Editing a minibinder against an archaeal DUF3786 protein

The target is a DUF3786 domain-containing protein from Candidatus Bathyarchaeota archaeon.

Target sequence: MSKLKSDVVRALEGLYKSYERVGGGRIAFYTGDVDAATIYYRPVYMGFLLGFERLHEFSTIIEYTDDIKYKASRAYCKISLSPGVKRRFEIECLDDDLRSLINYSLSEKLQEAKPEILLIDPTVGLAENNIVVLARKYTGMGLKFNKDICSIYKLVIDTAKVIRRWMQA

Starting binder, 82 residues: MNLEFIMLIELAEKYGADVHFLIEIDDDDLDFDDIDKLDSVTVSGFRKKNGKIKLTKKIIKVPKNFKEYPNEYVFKELDLLD

The two are predicted to dock like this:
């Protein structure tokens, strides 16, 4: 396991029950929380004309039954942090009630985690009746790294809980 | 839409970048520091030119000198700089 992945495992110590390498360059963290049972991690590498950046990606999958398919298929949201000194979140959802619930329930967690993107998307999964929740974030170094990793991991869990609550409403 | 394409579009809009890419390493034991030990990687690329957007996804071979000029090599392999 790479040094980076080992550092992530260490940063999340105490926040999972177990973990394993699951292929595709991913670690699966088993949370013990039925609402977000498995959180996946991988690094993603961005290249520009000048420079390279590393993003940390955390994701989970929410399964739903056919009886709520009409509602669950509308669980598309894109939440992004604007660049510059005014770093506020832009929340774009297909469903207005979901947008309101995210804003009400996750604003503090979003301000703490400051992801570059949080995506909720019912169309990107390989299986039918799945919603993917995914967040990507740059991190600091040292103690800031641990804080950043923990905050984005927790954000993905909390987002999954919000989506499940919305689906049941 | 492809997840990596969503990310490329978002970052282009946020930072005003006309060309950039994402590298995925799907090996469990290696990361970018070890990229020259990999045979190939999956790359997703974005270019905006004259108001037109090009999105490309390709598996590319990793040359032994990749870490010396990674950006230039990827731009060439995905035809992003014409």

All structures and binding effects here are computed predictions, not laboratory measurements.

1. Q: Phe21Leu, Asp27Asn and Asp29Leu in the binder: keep or toss? A: Toss; predicted binding is far worse than for the starting design, our baseline. On the binder's first strand, Leu21 still hydrogen-bonds to target Gly47 but no longer packs against it. In the following loop, Asn27 keeps its backbone bond to target Lys5, while Leu29 forfeits a salt bridge to target Arg21 and a hydrogen bond to target Met1. That lost anchor may matter, but the edits share the blame.

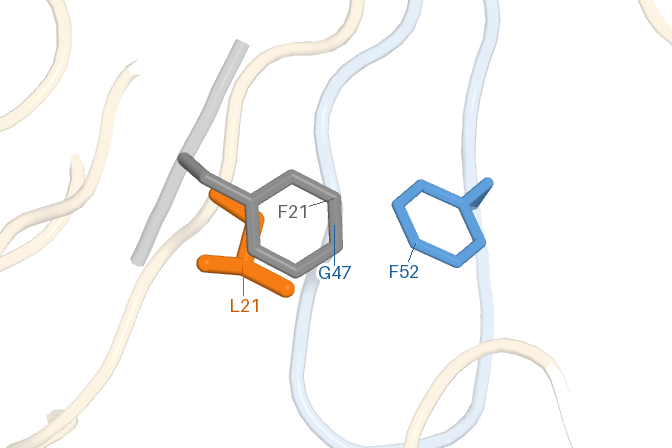
Phe21Leu beside target Gly47 and Phe52, with the old side chain gray, the new one orange and target residues blue. Each close-up shows one of several predicted models, with close polar atoms joined by dashes; some don't hold up in repeat predictions, and the text doesn't count them.

2. Q: Would Leu3Lys, Tyr15Ala and Asp28Glu help or hurt? A: Neither, really, by prediction, so the baseline stays. In the binder's first helix, Lys3 moves from target Leu134 to Asp121, Val124 and Val132, and Ala15 trades a hydrogen bond to target Glu116 for contact with Phe48. The longer Glu28 only grazes target Lys5, Arg21 and Gly25, which the aspartate engaged. Gains and losses may cancel.

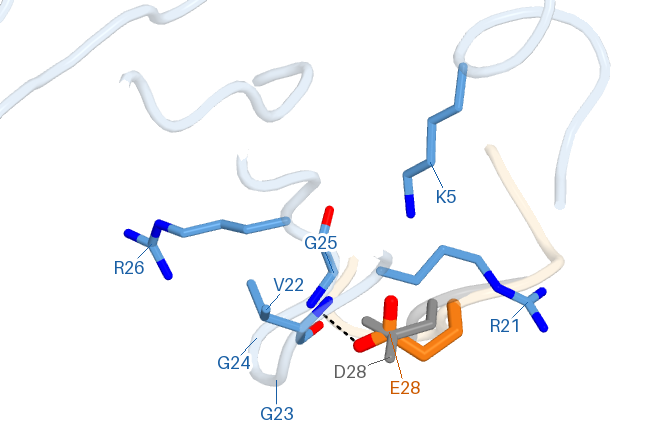
Asp28Glu near target Lys5, Arg21, Gly23 and Gly25.

3. Q: Are Glu4Leu, Leu38Ala and Asn71Val favourable or unfavourable? A: Strongly unfavourable in the prediction, and not kept. No reliable bound arrangement emerges. In the baseline, binder Glu4 forms salt bridges with target Arg42 and Arg136, Asn71 on the second helix hydrogen-bonds to the backbone of target Phe48 and Gly51, and loop residue Leu38 has no lasting target contact. Hydrophobic side chains cannot make those polar links, a plausible but unconfirmed cause.

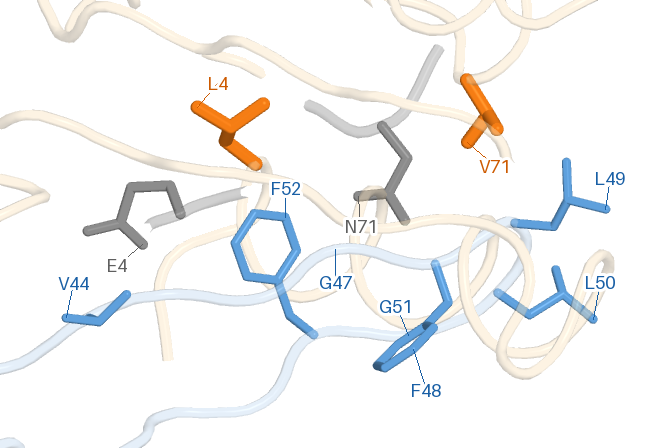
Asn71Val and Glu4Leu, overlaid on the earlier design's pose, with target Val44 and Gly47 to Phe52.

4. Q: How would you characterise the effect of Glu24Trp? A: Unfavourable: predicted binding suffers, and the baseline stands. Binder Glu24, on the first strand, forms a salt bridge with target Arg42. Tryptophan instead lies against target Arg42 and Val44, and binder Glu4 loses its bridge to target Arg136. Extra packing apparently cannot replace charge pairing on this basic patch.

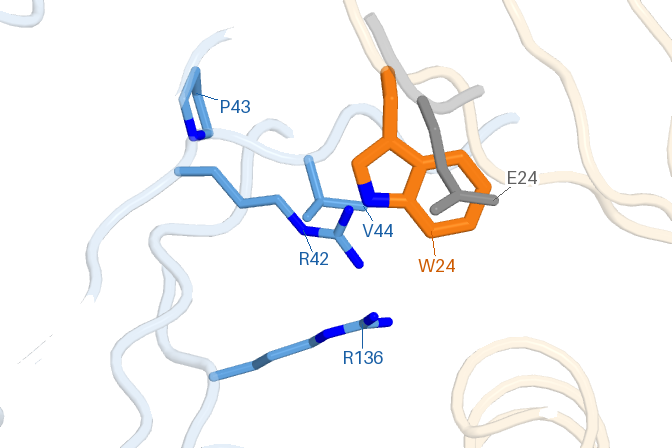
Glu24Trp beside target Arg42, Val44 and Arg136.

5. Q: What do Met7Glu, Lys14Arg and His20Pro do to binding? A: They are predicted to impair it, and are dropped. Binder Glu7 puts a charge against hydrophobic target Ile117. Arg14 keeps the salt bridge to target Glu116 but approaches the similarly charged Arg87. Pro20 loses contact with target Met46, and proline generally suits strands poorly. Any of these could contribute.

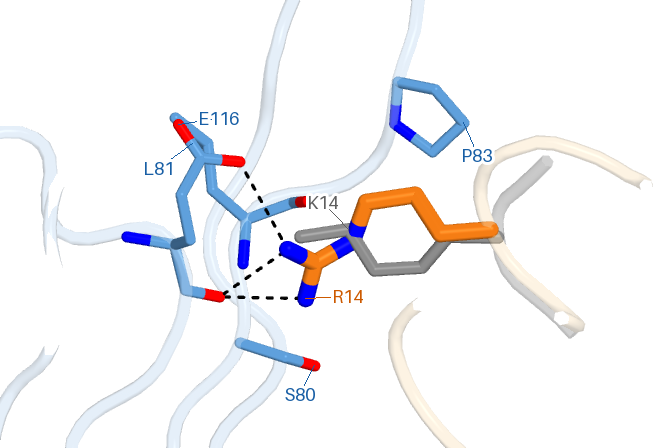
Lys14Arg near target Leu81, Pro83 and Glu116.

6. Q: Does Phe32Ile affect how the binder binds? A: It doesn't appear to in the prediction, so the baseline stays. This binder loop position loses a backbone hydrogen bond to target Tyr45 but still rests against Tyr45 and Phe52, while binder Asp31 and Asp33 gain salt bridges to target Arg54. A sizeable hydrophobic group seems sufficient here, even without a ring.

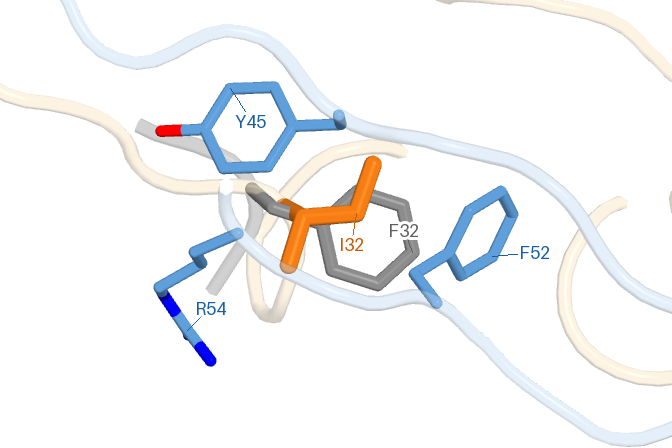
Phe32Ile beside target Tyr45, Phe52 and Arg54.

7. Q: Phe21Leu alone: keep or toss? A: Toss; predicted binding worsens. This time binder Leu21 retains both the backbone bond to target Gly47 and the packing on Gly47 and Phe52, so the contacts do not explain the loss. Perhaps a flat ring covers that surface better. The larger drop in variant 1 suggests that its loop edits also cost something.

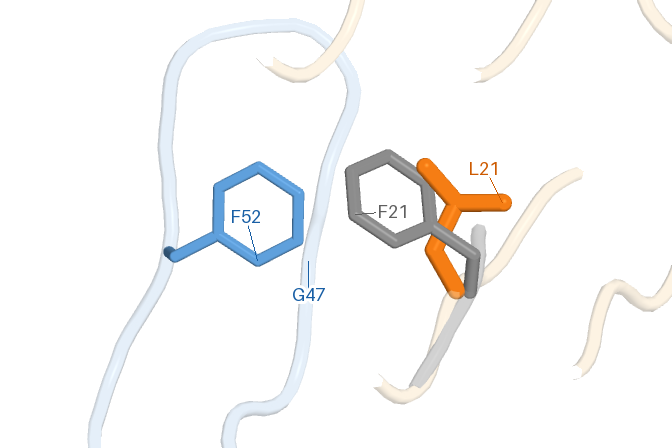
Phe21Leu against target Gly47 and Phe52.

8. Q: Would Glu10Asp, Leu22Phe and Asp31His help or hurt? A: Hurt, severely, according to the prediction; none is kept. The binder has no dependable placement on the target. In the baseline, its Glu10 reaches target Lys78 and Ser80, Leu22 rests on target Val44 and Met46, and Asp31 touches target Ser2. The shorter Asp10 might fall short of its partners, but no edit can be singled out.

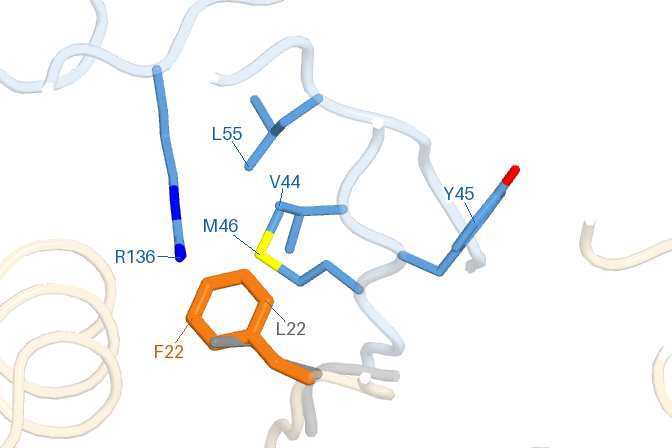
Leu22Phe with target Val44, Tyr45, Met46 and Arg136.

9. Q: Is Leu22Tyr favourable or unfavourable? A: Neither; it looks neutral in the prediction, and the baseline remains. On the binder's first strand, tyrosine covers target Val44 and Met46 just as leucine does. There seems to be room for a ring, which makes bulk at this position a less likely explanation for variant 8.

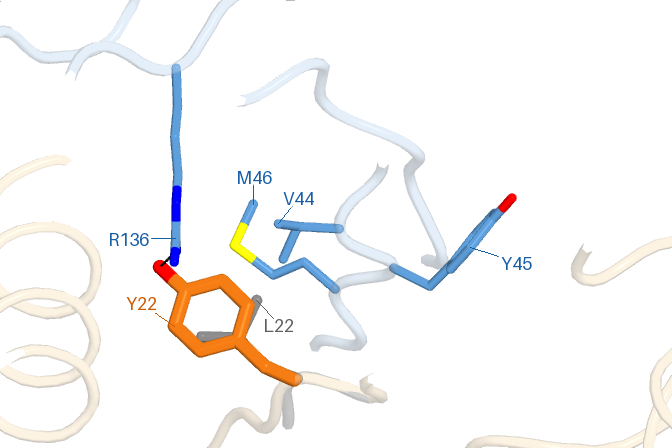
Leu22Tyr beside target Val44 and Met46.

10. Q: How would you characterise the effect of Asp27Leu? A: Unfavourable: predicted binding suffers, so it is discarded. The backbone of binder Asp27 hydrogen-bonds to target Lys5. With leucine that bond disappears, and binder Asp26 loses contact with target Gly24. Since asparagine kept the bond in variant 1, a small polar side chain may help shape this loop.

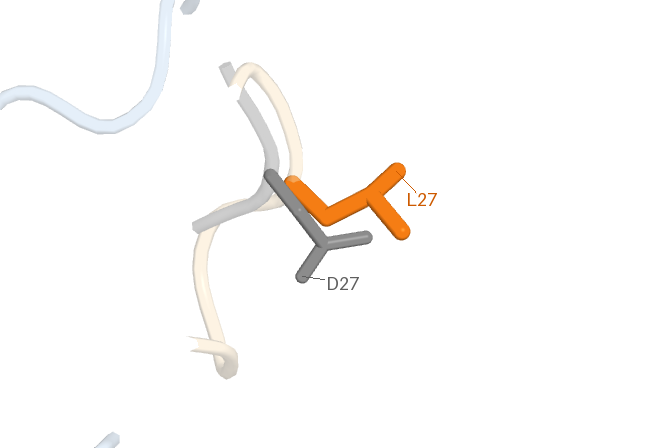
Asp27Leu, with no target residue near enough to be drawn.

11. Q: What does Leu11Gln do to binding? A: It is predicted to enhance it, and this variant becomes the baseline. From the binder's first helix, glutamine keeps leucine's contact with target Met46 and adds a hydrogen bond to target Tyr138. The site appears to welcome a side chain that can both pack and make polar contacts.

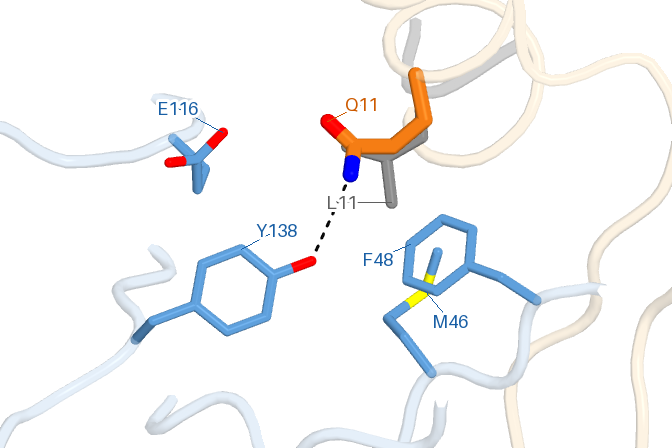
Leu11Gln among target Met46, Phe48, Glu116 and Tyr138.

12. Q: Do Leu3Gln, Glu10Lys and Asn71Thr affect how the binder binds? A: They seem to: predicted binding weakens, and the Gln11 baseline stays. Binder Gln3 shifts from target Leu134 to Leu119 and Val124. Lys10 replaces a salt bridge to target Lys78 with like charges side by side, and Thr71 loses the hydrogen bonds to target Phe48 and Gly51. Repulsion and lost bonds are both plausible causes.

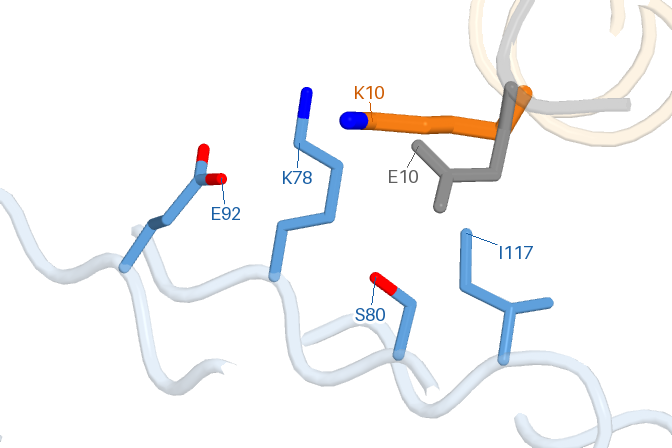
Glu10Lys near target Lys78, Ser80 and Ile117.

13. Q: Phe32Asn: keep or toss? A: Toss; predicted binding falls sharply. Binder Asn32 still touches target Tyr45 and keeps the backbone bond to it, but leaves target Phe52. Isoleucine did the reverse at no apparent cost, so hydrophobic cover of Phe52 probably matters more than that bond.

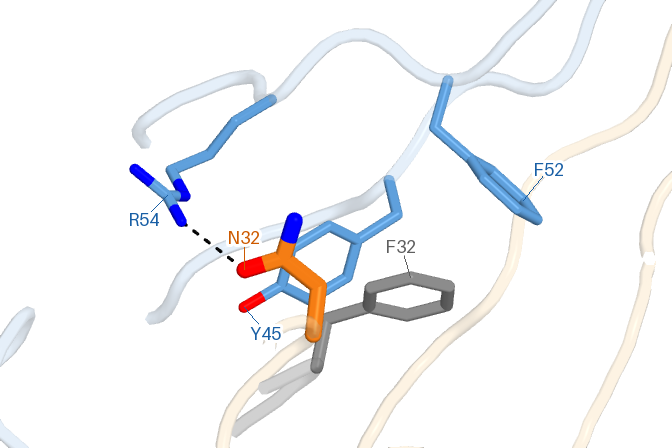
Phe32Asn beside target Tyr45 and Phe52.

14. Q: Would Glu4Thr, Ala17Asp and Ile23Ala help or hurt? A: Hurt, by a large predicted margin, so the baseline holds. Binder Thr4 cannot form the salt bridges to target Arg42 and Arg136, and Asp17 sets a loop charge against target Phe48. Ala23 keeps its backbone bond to target Tyr45 but loses Phe52, as do binder Phe21 and Pro70. Uncovering Phe52 echoes variant 13, though the edits cannot be separated.

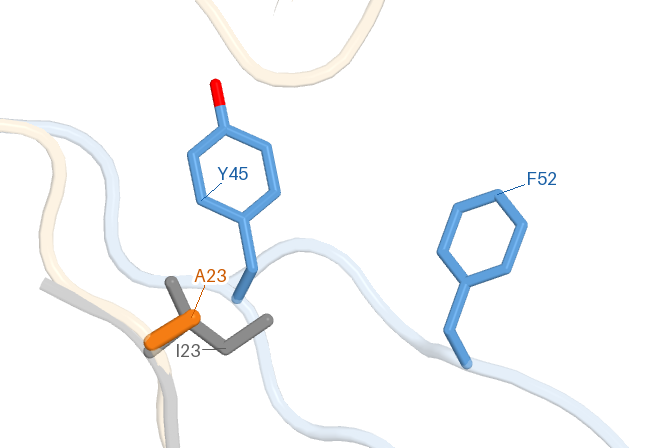
Ile23Ala beside target Tyr45 and Phe52.

15. Q: Is Phe32Tyr favourable or unfavourable? A: Neither; the prediction is about level, and the baseline is unchanged. Like isoleucine, binder Tyr32 gives up the backbone bond while packing against target Tyr45 and Phe52. This again suggests that the position mainly needs hydrophobic bulk.

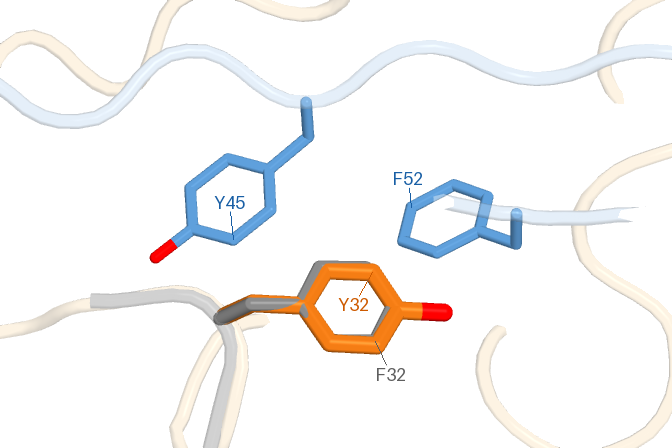
Phe32Tyr against target Tyr45 and Phe52.

16. Q: How would you characterise the effect of Asp26Leu? A: Favourable: predicted binding improves, and the edit joins Gln11 in the baseline. Both residues at this binder loop position touch target Gly24 and form a backbone hydrogen bond with Gly25, so the contacts do not explain the gain. Possibly an uncharged side chain is easier to bury beside these glycines.

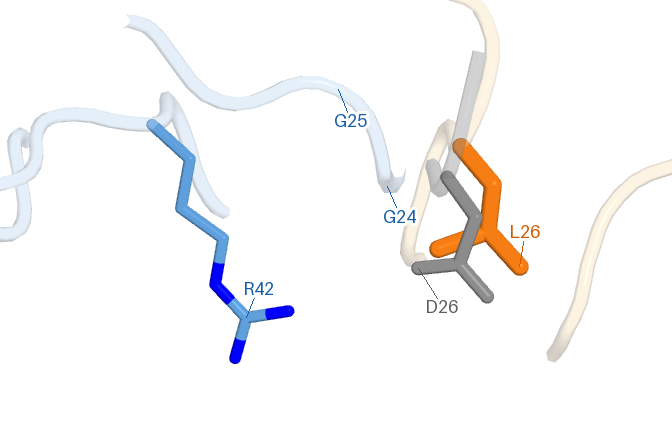
Asp26Leu near target Gly24, Gly25 and Arg42.

17. Q: What do Gln11Thr, Lys14Asn and Leu22Phe do to binding? A: They are predicted to enhance it, and all are kept. Binder Thr11 touches target Met46 and Phe48, where glutamine in this baseline touches only Met46. Asn14 exchanges a salt bridge to target Glu116 for a hydrogen bond to Lys78. Phe22 extends its contact from target Val44 to Met46. Broader hydrophobic cover may help, but the credit is shared. Phe22 also appeared in variant 8, so it is not harmful in every setting.

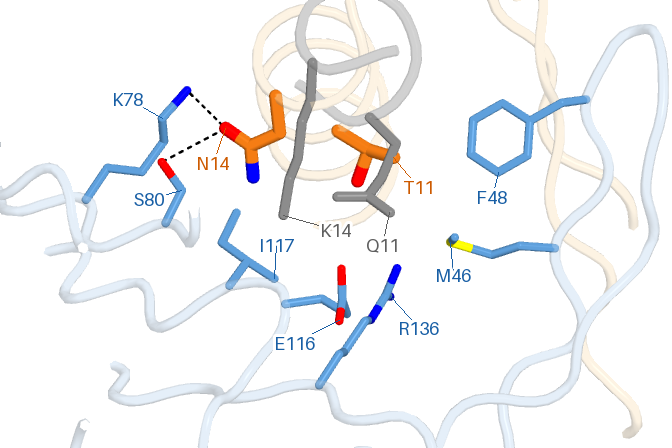
Lys14Asn and Gln11Thr near target Met46, Phe48, Lys78 and Glu116.

The best design is variant 17, which differs from the start by Leu11Thr, Lys14Asn, Leu22Phe and Asp26Leu. It is predicted to bind far better than the start, with a confidently modelled interface.

Final binder: MNLEFIMLIETAENYGADVHFFIEILDDDLDFDDIDKLDSVTVSGFRKKNGKIKLTKKIIKVPKNFKEYPNEYVFKELDLLD

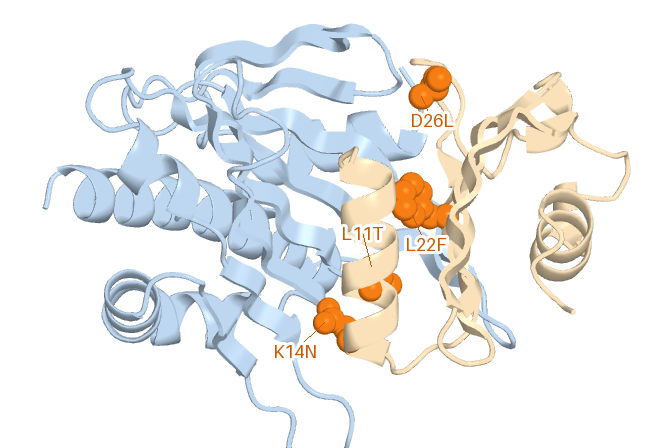
The final complex, with the target pale blue, the binder pale orange and side chains that differ from the start as orange spheres.

What does this target want? The predictions favor a binder strand whose backbone pairs with target Tyr45 and Gly47, flanked by hydrophobic side chains. Binder Phe21, Ile23 and a bulky hydrophobic residue at 32 cover target Phe52, while leucine or an aromatic ring at 22 covers target Val44 and Met46. On the binder's first helix, Leu3 and Met7 meet the patch around target Leu134, and position 11 suits glutamine or, alongside Asn14 and Phe22, threonine.

Around that core, the predictions favor acids facing the target's basic residues: Glu24 with target Arg42 and, less certainly, Glu10 with target Lys78 and Asp29 with target Arg21. Binder Glu4 and Asn71 also seem worth keeping, although they were changed only alongside other edits. In the binder's loop, leucine is preferred at 26 and aspartate at 27. The predictions argue against leucine at 21 or 27, a small polar residue at 32, trading the charge at 24 for bulk and, more tentatively, a positive charge facing target Lys78.